# Substitutions in a nanobody against an archaeal DNA ligase D 3'-phosphoesterase domain-containing protein

The target was an archaeal DNA ligase D 3'-phosphoesterase domain-containing protein, possibly a single domain of it.

Target sequence: MPIFVVHSHFARNHHYDLRLEFNGALKSWAVPKEPPLNHGVKRLAIQVPNHPLSYAKFQGKIKEGYGKGIVKIWDKGTFKTISKSKNKIEVNFKGRKLKGRYALVLFRKPKQWLFFKEKI

Starting nanobody, numbered sequentially along the chain: DVQLQESGGGLVQAGGSLRLSCAASGSILSIDEIGWWRQAPGKEREFVARIRNSTSPKLADSVKGRFTISIDSAENTLALQMNRLKPEDTAVYYCFAFSGQLYWGQGTQVTVSS

Folding the sequences together gives this model.
Amino acid sequence: MPIFVVHSHFARNHHYDLRLEFNGALKSWAVPKEPPLNHGVKRLAIQVPNHPLSYAKFQGKIKEGYGKGIVKIWDKGTFKTISKSKNKIEVNFKGRKLKGRYALVLFRKPKQWLFFKEKI
Amino acid sequence: DVQLQESGGGLVQAGGSLRLSCAASGSILSIDEIGWWRQAPGKEREFVARIRNSTSPKLADSVKGRFTISIDSAENTLALQMNRLKPEDTAVYYCFAFSGQLYWGQGTQVTVSS
Repeated sequence: MPIFVVHSHFARNHHYDLRLEFNGALKSWAVPKEPPLNHGVKRLAIQVPNHPLSYAKFQGKIKEGYGKGIVKIWDKGTFKTISKSKNKIEVNFKGRKLKGRYALVLFRKPKQWLFFKEKI
Repeated sequence: DVQLQESGGGLVQAGGSLRLSCAASGSILSIDEIGWWRQAPGKEREFVARIRNSTSPKLADSVKGRFTISIDSAENTLALQMNRLKPEDTAVYYCFAFSGQLYWGQGTQVTVSS
């Protein structure tokens, strides 16, 4: 089963990193606000470069660079892909916090997406 | 900290072969994930191949059947054998390792001429 992680990153600005396993790597988005737990809430998700798969296990201090700060695991688990295109990804999460059907929808090219829980 | 040093890059004609090597300062057997990513001009860095827990190789779909990844435990090195090279394989190839945190090498240039 493909894995996911949500990192809570206490950097200059506190944000979350959503990371989904596709094709041996972590497709990644920075989410400035807490991921939605209920339908009716849409979050900005900024696509960032993919990360190596084992980075999903990372917790700790990043000592230098633009990502300097403390990284904690906010949620983790597995997911099933419901559908995937260049503009939309639908998944079913099996996490501790993220559970059920979610969508990522590209709304402003090239890397601004909306992340939300679907009403199902 | 893990230090990584790539070697073996260069210029090769399409259809040719190259073998990249990555020397690691720590024991490769203690590394959770080690492998290769690449960055072509004007493109984002992309996954090429990795070994997890020294036994579980995975290759990107674009290189399956042409590239092979392996560990030489006696030399403590990671290798990438690249066969039937195409111009689209032209990139800087980076060795990476995850051991508590993520480490990258400096990169080695591979240029495939048509």

All structures and effects on binding were computational predictions, not measurements.

## Mutant 1: D32Y+F98W

D32Y+F98W had a much lower predicted affinity than the starting design, which remained the current lead. In that design, CDR1 residue D32 had grazed target S54 and K57, while CDR3 residue F98 lay against target S54, Y55 and F58. The mutant could not be placed reliably, and the effects of its two larger side chains could not be separated.

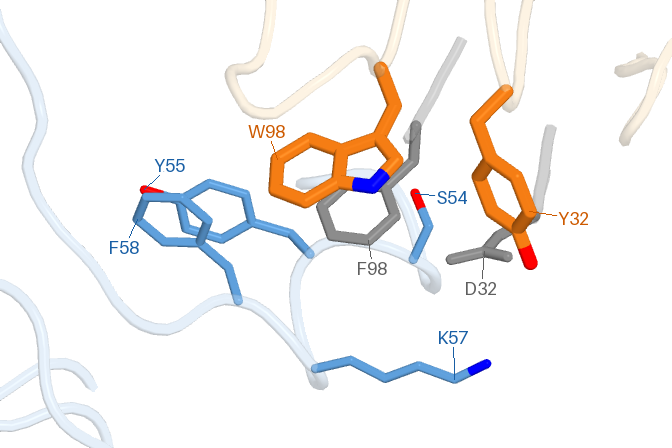
D32Y+F98W with target S54, Y55, K57 and F58, showing old side chains in gray, new ones in orange and target residues in blue. In every panel, a dashed line is a polar contact in that particular model; a bond that most other predictions lack is treated as absent in the text.

## Mutant 2: F98L+G100Q

The predicted effect of F98L+G100Q was strongly negative. Leucine removed the aromatic ring beside target Y55 and F58, and glutamine added a side chain where CDR3 residue G100 had only brushed F58. No dependable binding mode emerged, and either change could have contributed.

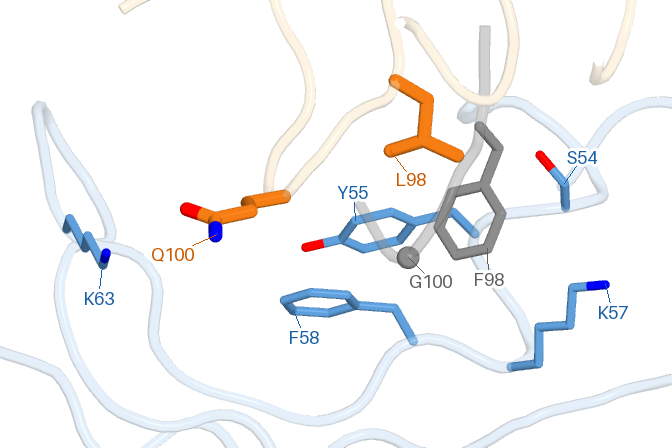
F98L+G100Q with target S54, Y55, K57, F58 and K63.

## Mutant 3: D32N

D32N alone lowered predicted affinity sharply and left the binding geometry uncertain. Asparagine kept roughly the size of aspartate but lacked its charge, suggesting that attraction to target K57 mattered even with little direct contact.

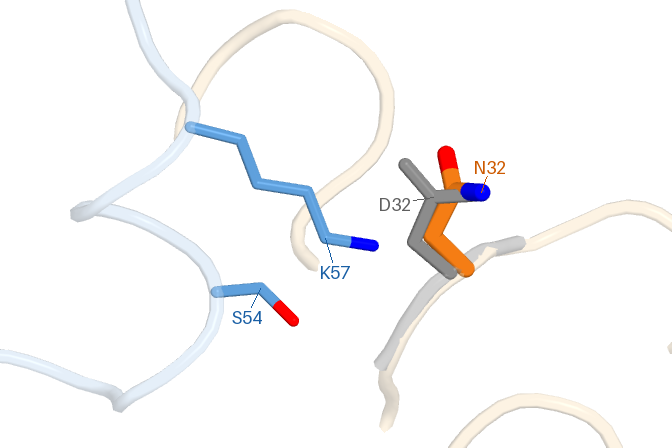
D32N, overlaid on the earlier design's pose, with target S54 and K57.

## Mutant 4: F98L

By itself, F98L had a negative predicted effect, and no reliable complex was obtained. Since leucine is also hydrophobic, the result suggested that the patch formed by target S54, Y55 and F58 needed the broad, flat ring of phenylalanine.

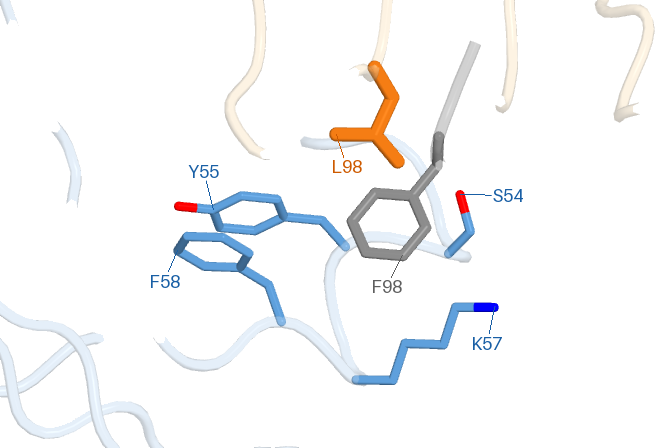
F98L with target S54, Y55, K57 and F58.

## Mutant 5: S56T+Q101T

Predicted affinity was essentially unchanged by S56T+Q101T, and the pair was not kept. Neither serine nor threonine at CDR2 position 56 engaged the target consistently. In CDR3, T101 rested against target F58 as Q101 had, so a shorter polar side chain appeared sufficient there.

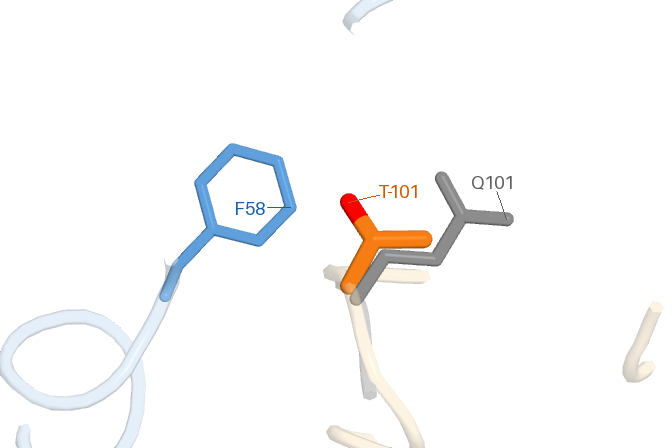
Q101T with target F58.

## Mutant 6: F98L+G100R

F98L+G100R gave a far lower predicted affinity, with no well-defined pose. As with F98L+G100Q, the loss exceeded that of F98L alone. A long side chain at position 100 may have crowded target F58 or restricted a CDR3 conformation that glycine allowed.

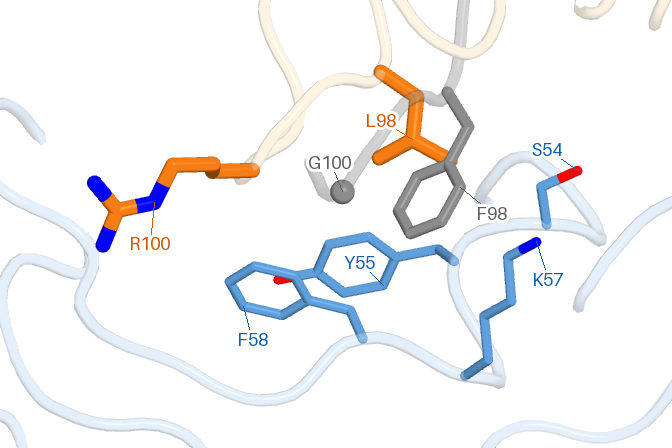
F98L+G100R with target S54, Y55, K57 and F58.

## Mutant 7: K58S

The predicted effect of K58S was neutral, and the current lead stood. CDR2 residue K58 had leaned on target G24, a contact that serine did not maintain. Binder R50 gained a hydrogen bond to the G24 backbone and replaced binder R52 against target L53, which may have compensated.

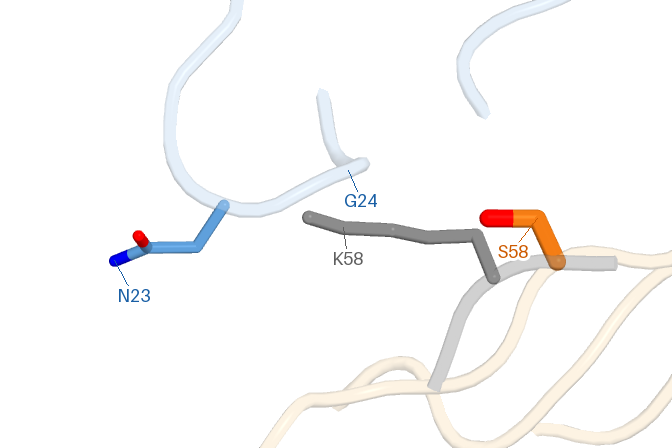
K58S with target N23 and G24.

## Mutant 8: F98S+G100F

Predicted affinity fell steeply with F98S+G100F, and the mutant's placement was unresolved. Small, polar serine offered little surface to cover target Y55 and F58. A phenylalanine at binder position 100, previously at the margin of F58, apparently could not stand in for the ring removed from position 98.

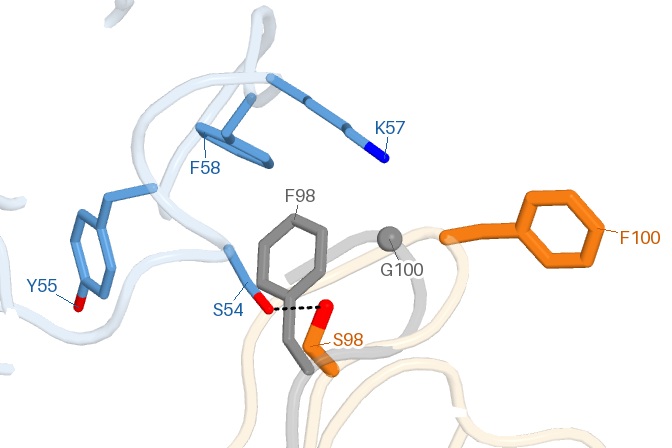
F98S+G100F with target S54, Y55, K57 and F58.

## Mutant 9: Q101G

Q101G lowered predicted affinity. Without a side chain, position 101 retained only a glancing contact with target F58, and glycine may also have loosened CDR3. Binder R52 lost its packing against target L53 as well, although that had also happened in the neutral K58S mutant.

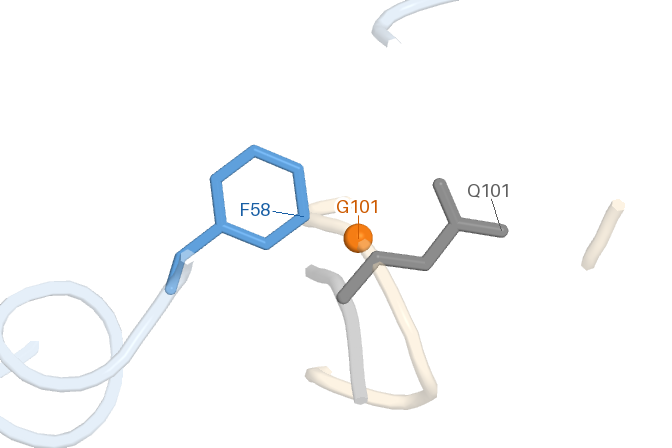
Q101G with target F58.

## Mutant 10: D32E+S56D

D32E+S56D had a positive predicted effect and became the current lead. E32 formed a salt bridge with target K57, which the shorter aspartate had scarcely reached. Position 56 still made no lasting contact, and binder R52 eased away from target L53. The extra reach of glutamate was the likeliest explanation, but neither substitution was tested alone.

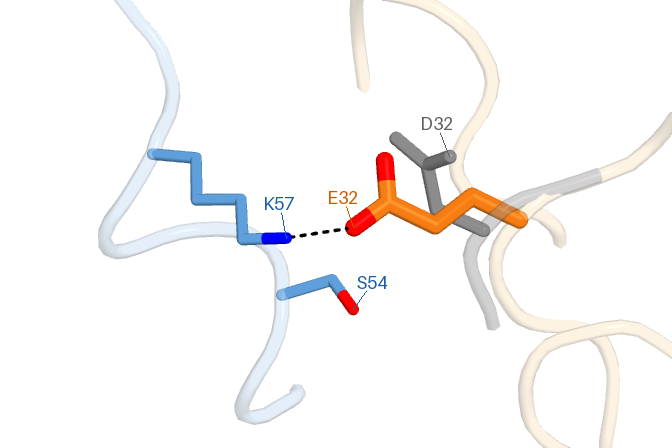
D32E with target S54 and K57.

## Mutant 11: S99K

Adding S99K raised predicted affinity, and the substitution was carried forward. Neither serine nor lysine at this CDR3 position made a persistent target contact, so the contacts did not explain the gain.

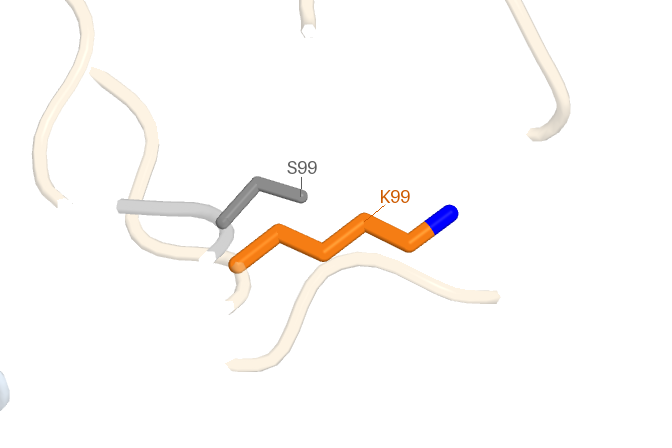
S99K, with no target residue near enough to be drawn.

## Mutant 12: F98L+L102M

Relative to the new lead, F98L+L102M had a strongly negative predicted effect. F98 had covered target S54, Y55, K57 and F58, whereas L98 reached only S54. In CDR3, M102 kept the contacts of leucine with target P52 and Y55 and added H51.

Binder E32 lost its packing against target K57, and binder E33 lost its packing and backbone hydrogen bond with target S54. Binder E44 gained a salt bridge to target K27 and hydrogen bonds to Q47 and N50, but these apparently could not offset the contacts lost along the target helix.

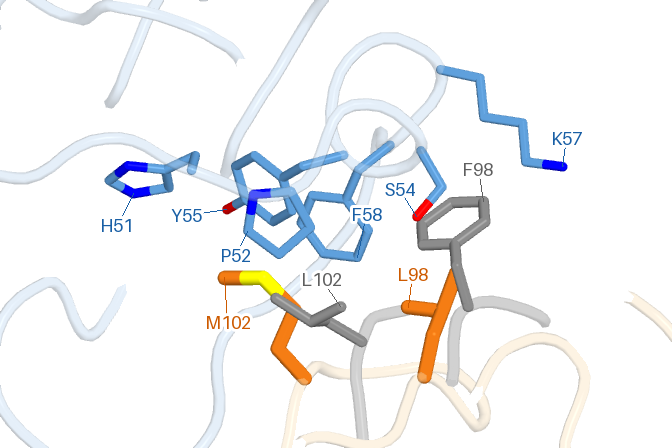
F98L+L102M with target H51, P52, S54, Y55, K57 and F58.

## Mutant 13: L102Y

Predicted affinity was much lower with L102Y. Leucine had fitted against target P52 and Y55, and the mutant yielded no trustworthy pose. The larger, more rigid tyrosine may not have suited that space.

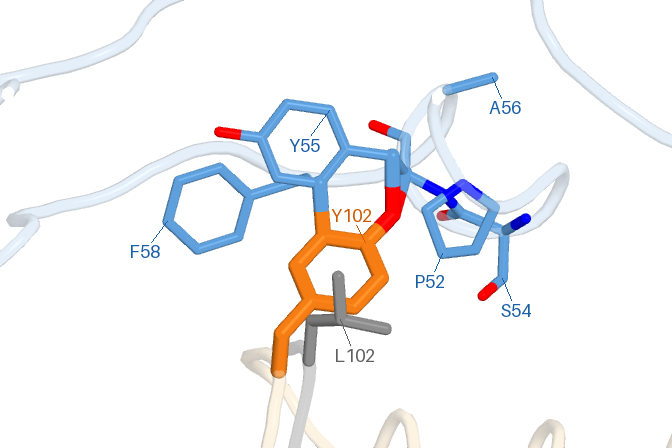
L102Y with target P52, S54, Y55, A56 and F58.

## Mutant 14: K58Q+Q101I

For K58Q+Q101I, the predicted effect was negative. Q58 only skimmed target N23 and G24, where lysine had packed. I101 still met target F58, but binder F98 no longer did. Because K58S had been tolerated earlier, a disturbance of CDR3 by isoleucine was plausible, though not isolated.

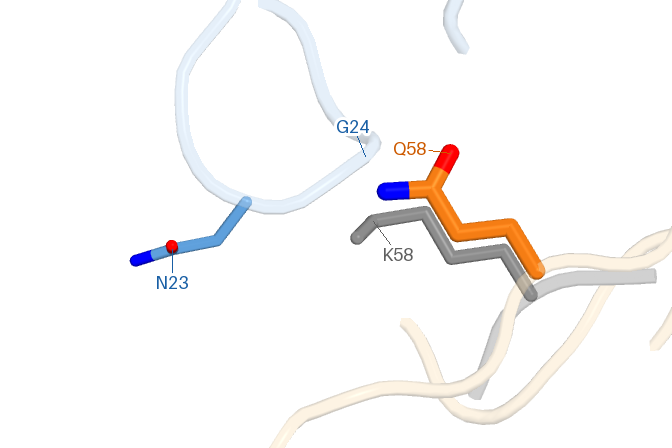
K58Q with target N23 and G24.

## Mutant 15: E33I+K58V

E33I+K58V greatly reduced predicted affinity and gave no credible binding mode. CDR1 residue E33 had hydrogen-bonded to both the backbone and side chain of target S54, which an isoleucine side chain cannot do. This probably mattered more than shortening K58 beside target N23 and G24, although the two changes were made together.

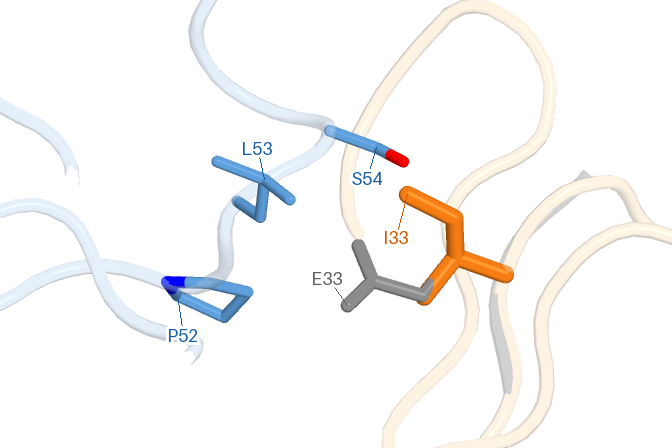
E33I, overlaid on the earlier design's pose, with target P52, L53 and S54.

## Mutant 16: R52L

R52L gave a higher predicted affinity and joined the current lead. The CDR2 arginine had made only marginal contact with target L53, and leucine touched L53 and S54 just as lightly, so packing explained little. Removing a positive charge may have helped, since R52 had lain near the like-charged target K57 in the starting design.

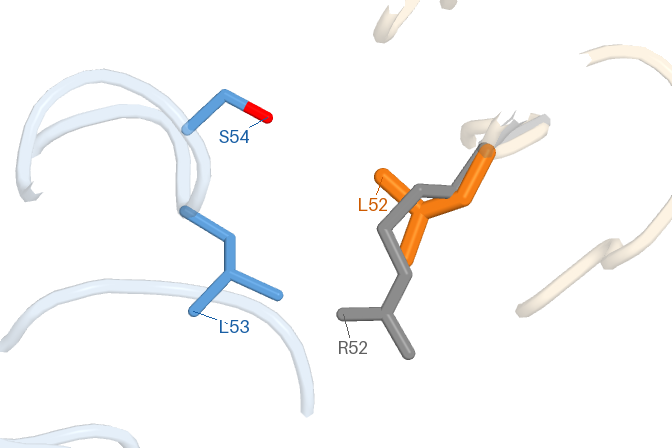
R52L with target L53 and S54.

## Mutant 17: F96Y

The predicted effect of F96Y was negative. Both rings at this CDR3 position sat against target P52, so the contacts offered no explanation. One possibility was a cost for burying the added hydroxyl group.

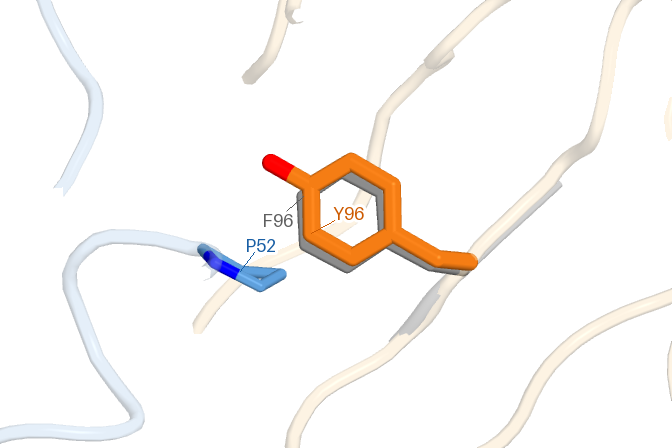
F96Y with target P52.

## Mutant 18: L102Y

Retested on the lead carrying R52L, L102Y again lowered predicted affinity sharply. This time Y102 was placed against target P52 and Y55, like leucine, and binder F47 gained a contact with target N23. However, binder F98 lost its contacts with target Y55, K57 and F58, suggesting that the bulkier tyrosine had displaced it.

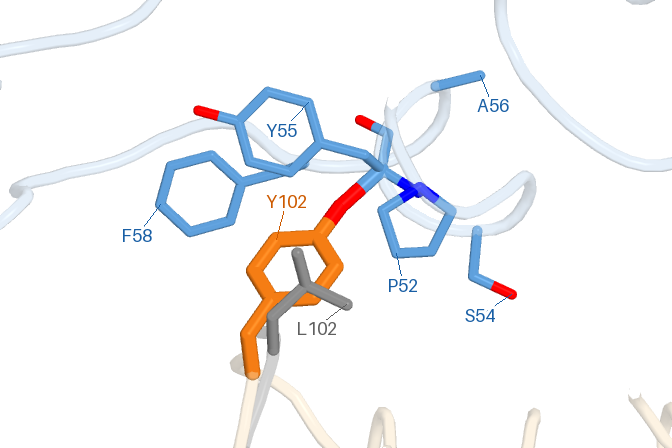
L102Y with target P52, S54, Y55, A56 and F58.

## Mutant 19: F98I

F98I had a large negative predicted effect. The nanobody shifted, and I98 met target P52 instead of S54, Y55, K57 and F58. Binder E32 lost its salt bridge to target K57, and E33 its hydrogen bond to the target S54 backbone. Binder E44 gained polar contacts with target K27 and Q47, while binder D1 approached the like-charged target E64. Branched isoleucine seemed unable to hold the original orientation.

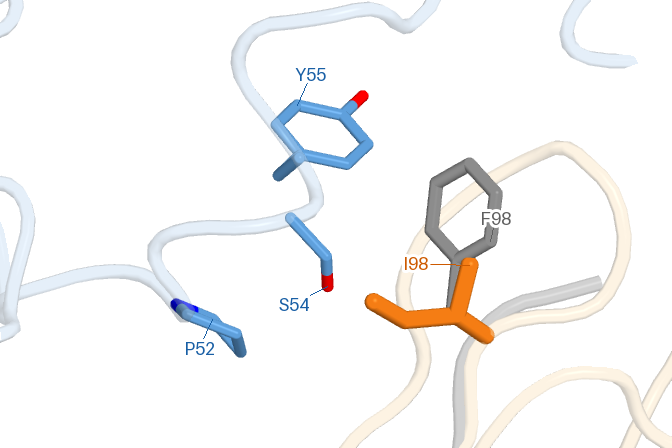
F98I, with the old binder overlaid on the new pose, beside target P52, S54 and Y55.

## Final design

The best design was D32E+R52L+S56D+S99K. Its predicted affinity was much higher than that of the starting nanobody, and its interface was modelled with confidence.

Final sequence: DVQLQESGGGLVQAGGSLRLSCAASGSILSIEEIGWWRQAPGKEREFVARILNSTDPKLADSVKGRFTISIDSAENTLALQMNRLKPEDTAVYYCFAFKGQLYWGQGTQVTVSS

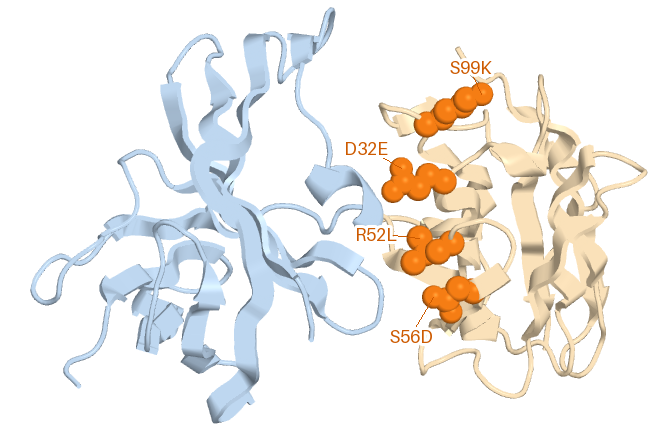
The final complex, with the target in pale blue, the binder in pale orange and side chains differing from the start as orange spheres.

## What the predictions favored

The predictions favored a closely fitted hydrophobic surface around target P52 and the helix following it. Binder W37, F96, L102 and W104 gathered around P52, while F98 spanned target S54, Y55, K57 and F58. Framework F47 covered target G24 and A25, and framework E44 formed a salt bridge with target K111 in the final model, although no framework position was varied.

Acidic CDR1 residues were preferred alongside this core, with E33 hydrogen-bonding to target S54 and E32 reaching target K57. Binder position 101 appeared to need a side chain against target F58, with glutamine or threonine sufficient, and binder position 58 tolerated serine. Leucine at binder position 52 and lysine at 99 were favored despite little or no direct contact.

The predictions argued against replacing binder F98, putting tyrosine at 96 or 102, neutralizing position 32 or reducing position 101 to glycine. Replacing E33 or enlarging G100 also fared poorly, though these were tested only in pairs. New contacts elsewhere did not rescue mutants in which F98 lost its hold on the target helix.